Student: What is the target, and where does the binder sit?

Tutor: It is pyrroloquinoline quinone (coenzyme PQQ) biosynthesis protein C from Actinomycetes. An 86-residue minibinder lays two helices across a mostly helical site that mixes aromatic and charged side chains. All structures and outcomes here come from computation, not from measurement.

Student: Here is the target sequence: MTATRMELRTDVAEKRVLDLAESVYRHAALNNAFYDLWQSTELPADQVETVARNFYAQVSPTVNRLALVFLRMSPDDLVARAETIENLNDEMGGGDPKKVHTVLLKSFFSALLSRIRGRQVDFDDIDPTVLPATQRLVDEGAKLFGHENVKVGCGALLAQEWHAYAQLVRLYEGARNYMHHFALEEFHEHCEFFYLHIGATEKEHKLHAVSSSAALCRTEEDLAALEQGFTGYLDLLAGFWNELADAVSAEPRP

And here is the starting binder: MKKYSTVKPKTEEERKKYVLFALADVFVLLNQFVKRGELTEIEANEIMDELYEISIEDVDLEDVDQYEEVVEVLDEIIEALEEALA

Each mutant is compared with the parent, meaning the best design so far. What does E41K do?

Tutor: It is predicted to impair binding severely. In the binder's second helix, E41 rests against target Y25 and forms a salt bridge with R170. Lysine would set two positive charges face to face, which may be why the mutant has no reliable docked position.

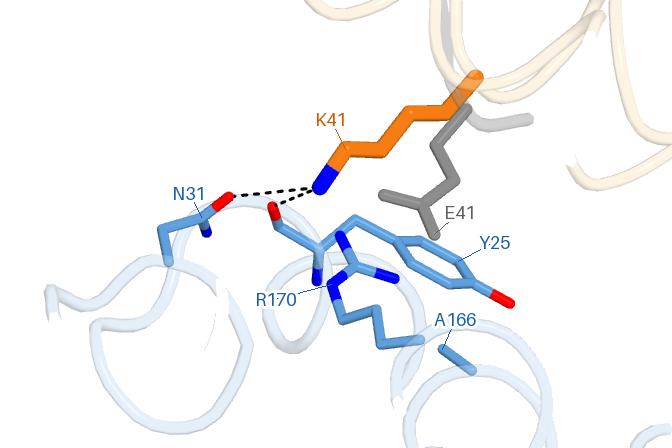
E41K beside target Y25, N31, A166 and R170, with the old side chain gray, the new one orange and target residues blue. Here and below, any dashes link polar atoms that lie close in one sampled model; the text follows the consensus of the predictions, so the two can differ.

Student: What about Q32I with E41S?

Tutor: A large predicted loss, again with no dependable placement. Isoleucine cannot make the hydrogen bond from first-helix Q32 to target E173, and serine cannot replace the salt bridge to R170. Either substitution could contribute.

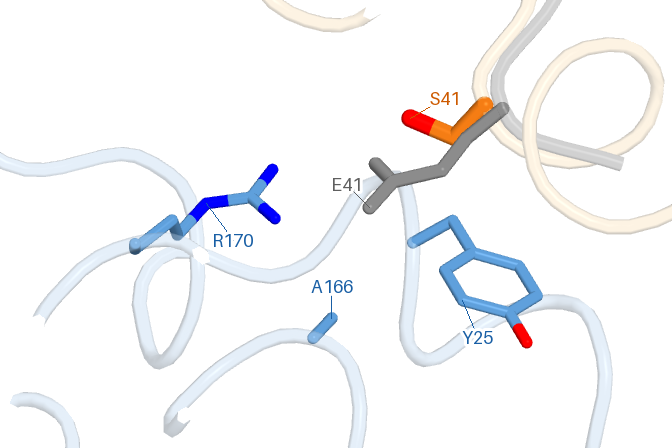
E41S with target Y25, A166 and R170.

Student: And F21L, in the first helix?

Tutor: It is predicted to improve binding greatly, and becomes the parent. Leucine lies against target H188 and Y195, as phenylalanine does. Binder A24 now reaches target I198, though binder N31 loses its hydrogen bond to E173. The smaller hydrophobic side chain may let the helix settle more snugly.

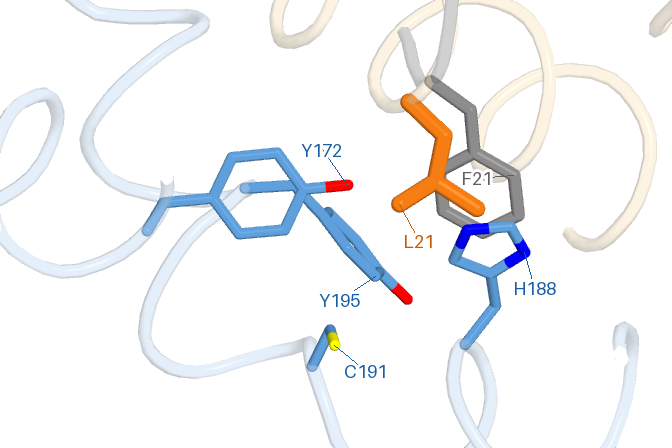
F21L among target Y172, H188, C191 and Y195.

Student: What if L21F comes with I42E?

Tutor: That pair is predicted to be harmful. In the second helix, I42 touches target E22 and Y25, while glutamate hydrogen-bonds to Y25 and pairs with K206. Phenylalanine keeps leucine's partners, but binder K17 and L20 lose target Y195. The new polar contacts apparently cannot outweigh the pair's costs.

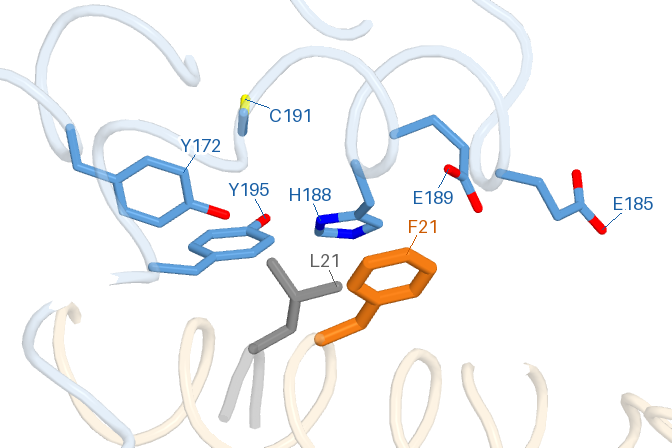
L21F with target Y172, H188, C191 and Y195 nearby.

Student: How does D25N fare?

Tutor: It is predicted to be very damaging. First-helix D25 forms a salt bridge with target R176 and a hydrogen bond with Y172. Asparagine offers only a hydrogen bond to R176, and binder A24 slips off target I198. Since the two side chains are similar in size, the charge probably matters.

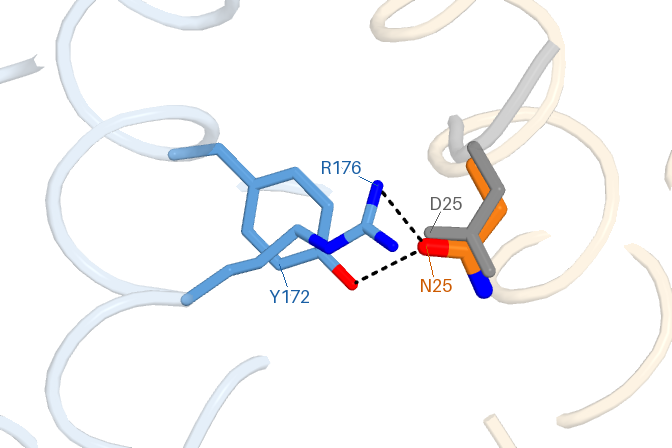
D25N facing target Y172 and R176.

Student: And L21Q plus N31D?

Tutor: A large predicted loss. Glutamine still meets target H188 and Y195, but puts a polar group in leucine's place. Binder N31 only grazes target V169, whereas aspartate pairs with R170 while sitting near the negative E173. Poorer packing, repulsion or both may be responsible.

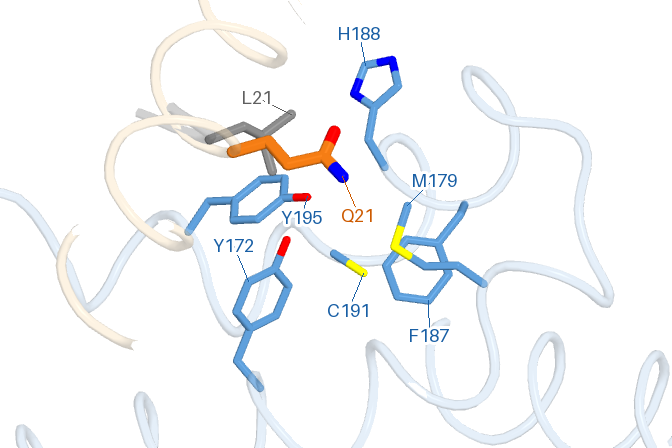
L21Q surrounded by target Y172, F187, H188 and Y195.

Student: What does K2M do, in the binder's N-terminal loop?

Tutor: It is predicted to be helpful, and joins F21L in the parent. Lysine touches target L184, while methionine lies against E185 and H188. A flexible, uncharged side chain may fit this edge better, even though binder Y4 gives up its own contact with H188.

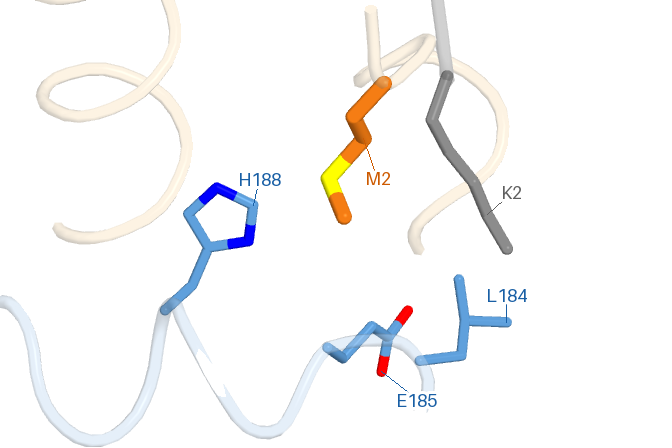
K2M next to target L184, E185 and H188.

Student: What about V28H with E41M?

Tutor: Together they are predicted to impair binding badly. First-helix V28 sits against target Y172 and E173. Histidine hydrogen-bonds to E173 and touches R176, but leaves Y172. Methionine retains target Y25 without the R170 salt bridge. That fits a need for an acid at binder position 41, though histidine may share the blame.

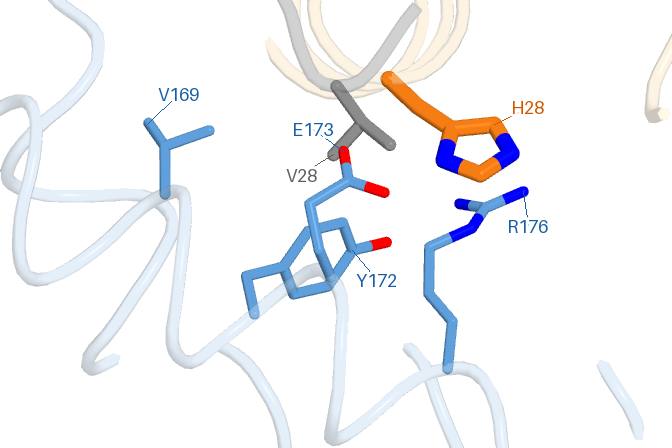
V28H amid target V169, Y172, E173 and R176.

Student: And I42K with D49I, both in the second helix?

Tutor: The predicted loss is large. Lysine gains a salt bridge to target E22 but gives up isoleucine's contact with Y25. At binder position 49, isoleucine still touches target K203, without a charge to complement it. Lost packing or lost attraction could outweigh the new bridge.

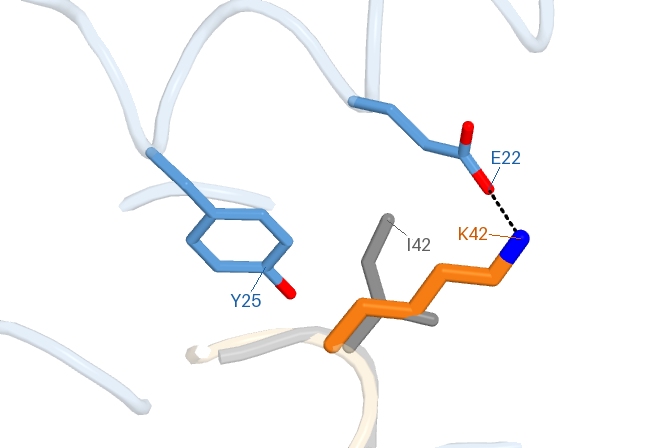
I42K alongside target E22 and Y25.

Student: How about L20K?

Tutor: It is predicted to be harmful. Both side chains reach from the first helix to target Y195, so the partner alone does not explain it. Leucine is plausibly a better cover for an aromatic ring than a charged chain is.

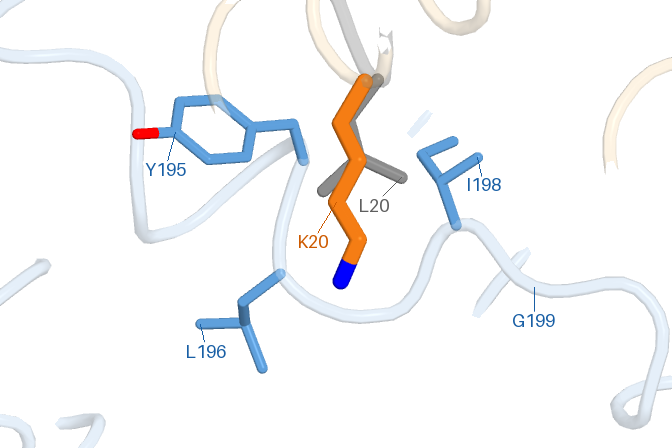
L20K near target Y195, L196, I198 and G199.

Student: And M2G?

Tutor: A predicted loss. Methionine's contacts with target E185 and H188 vanish, and glycine makes no lasting replacement. This suggests that the side chain contributes, although glycine may also loosen the loop.

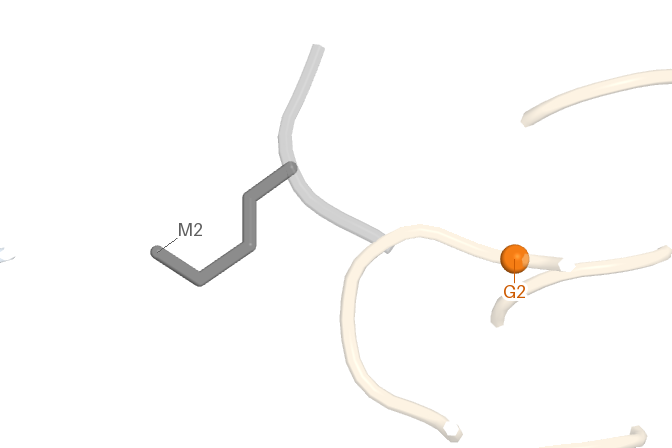
M2G, with the old binder laid onto the new pose and no target residue close enough to draw.

Student: What happens with L21F and D49P?

Tutor: They are predicted to be highly damaging. Phenylalanine keeps target H188 and Y195, and proline adds A200 to aspartate's contact with K203. However, binder M2, K17 and Y52 lose target H188, Y195 and A200, respectively. The mutant undoes a favorable substitution, and proline may also distort the second helix.

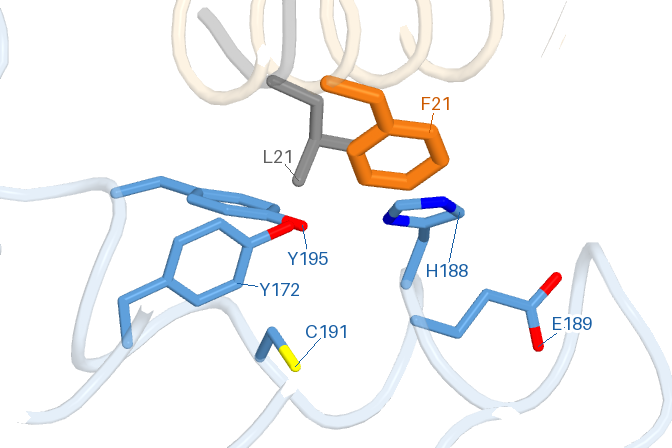
L21F against target Y172, H188, E189, C191 and Y195.

Student: What about Q32M?

Tutor: It is predicted to be tolerated, with no real change, so the parent stays. Methionine leans on target E173 instead of hydrogen-bonding to it, and binder N31 picks up a bond to that glutamate. Glutamine's bond seems dispensable, perhaps because its neighbor compensates.

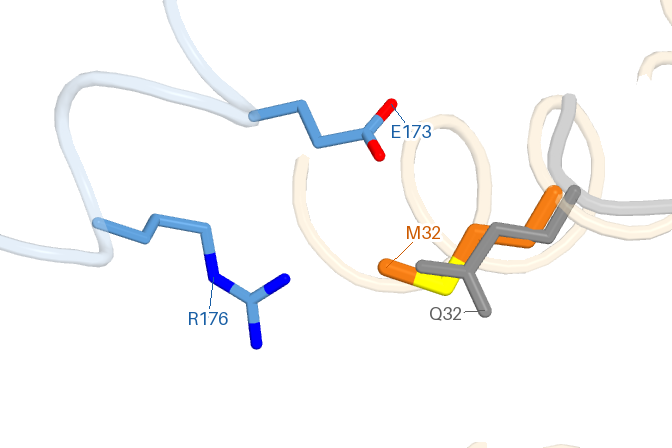
Q32M beside target E173 and R176.

Student: And N45Y?

Tutor: It is predicted to impair binding. Second-helix N45 hydrogen-bonds to target Y25. Tyrosine instead presses against Y25 and Y165 and bonds to the backbone of A166. These contacts do not explain the result, though the ring may be too bulky here.

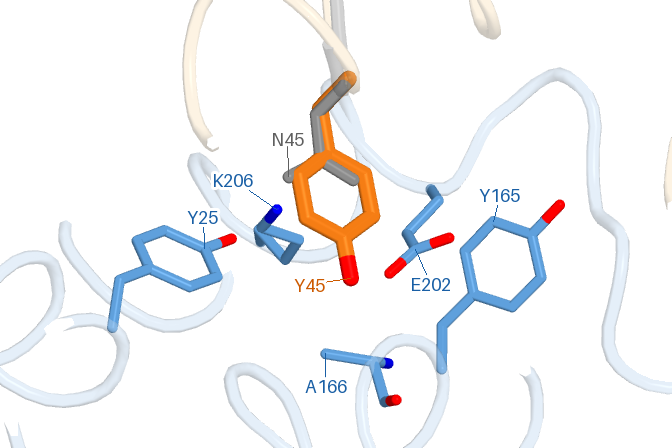
N45Y among target Y25, Y165, A166, E202 and K206.

Student: How does V7N compare?

Tutor: It is predicted to be harmless but no better, and is not kept. Either loop residue merely brushes target E185. Binder Y4 replaces M2 against target H188, and binder N45 loses its bond to Y25, so neither original contact looks essential.

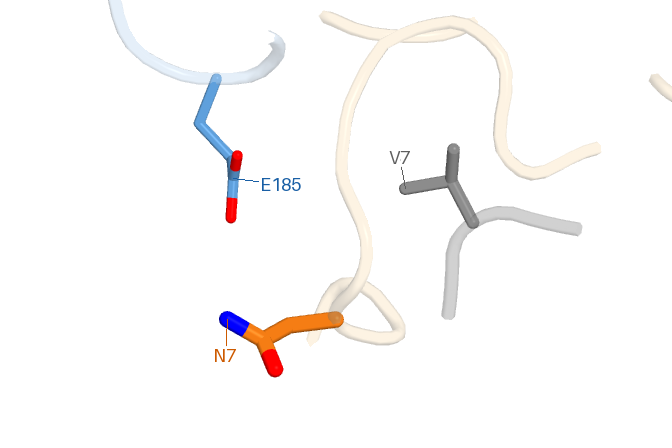
V7N near target E185, with the old binder laid onto the new pose.

Student: What does K17E do?

Tutor: It brings a predicted loss. Both side chains extend from the first helix to target Y195, so that contact gives no explanation. One possibility is that glutamate is less welcome near the target's negative E189.

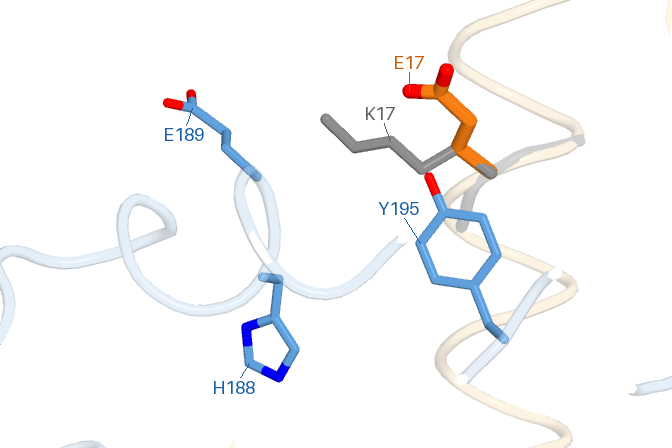
K17E with target H188, E189 and Y195.

Student: And E13N?

Tutor: It is predicted to be neutral, leaving the parent unchanged. Early in the first helix, E13 hardly reaches target K99, and asparagine has no consistent partner. There seems to be little to lose.

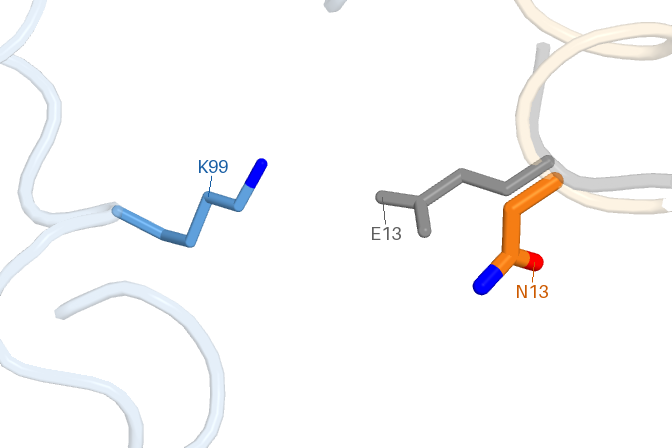
E13N and target K99.

Student: What about F27R with N31H?

Tutor: This first-helix pair is predicted to be advantageous, and both are kept. Phenylalanine touches target Y165 and V169, while arginine retains only V169. Histidine keeps asparagine's contact with V169 and adds R170. Binder L23 also takes over from Y52 against target G199. The helix may sit better, but neither substitution can be credited alone.

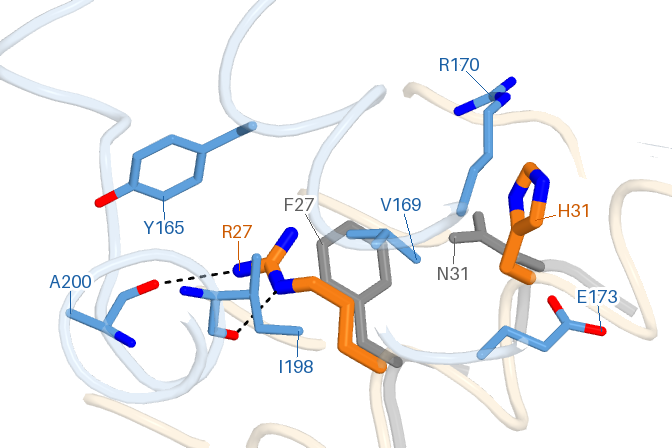
F27R and N31H around target Y165, V169, R170 and E173.

Student: Which design comes out best overall?

Tutor: The one carrying K2M, F21L, F27R and N31H, a large predicted gain over the start with a confidently modelled interface. Its sequence is: MMKYSTVKPKTEEERKKYVLLALADVRVLLHQFVKRGELTEIEANEIMDELYEISIEDVDLEDVDQYEEVVEVLDEIIEALEEALA

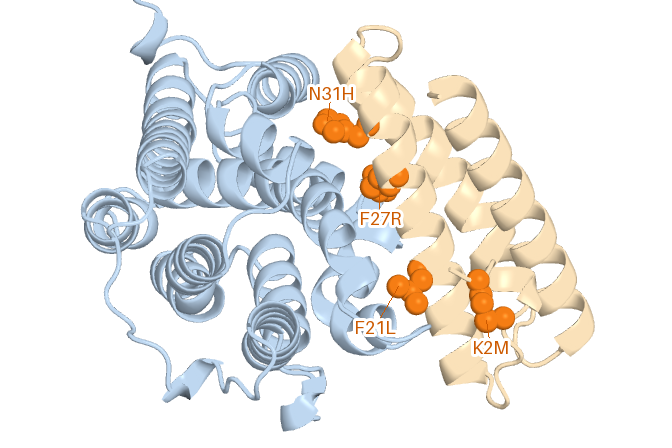
The final complex, with the target pale blue, the binder pale orange and side chains that differ from the start as orange spheres.

Student: So what does this target want from a binder?

Tutor: The predictions favor compact hydrophobic side chains along the first helix, with L20 and L21 against target Y195, and A24 and V28 against target Y172. They also favor acids opposite the target's arginines: D25 for R176 and E41 for R170. In the second helix, I42 and N45 meet target Y25. Methionine suits binder position 2, and R27 with H31 is favored as a pair, while positions 7, 13 and 32 tolerate the substitutions tried.

They disfavor neutralizing binder D25, reversing the charge of E41 or K17, and placing lysine at 20, glycine at 2 or a large ring at 21 or 45. An added hydrogen bond or salt bridge does not ensure a predicted gain, so weigh it against the packing and charge pairing it displaces.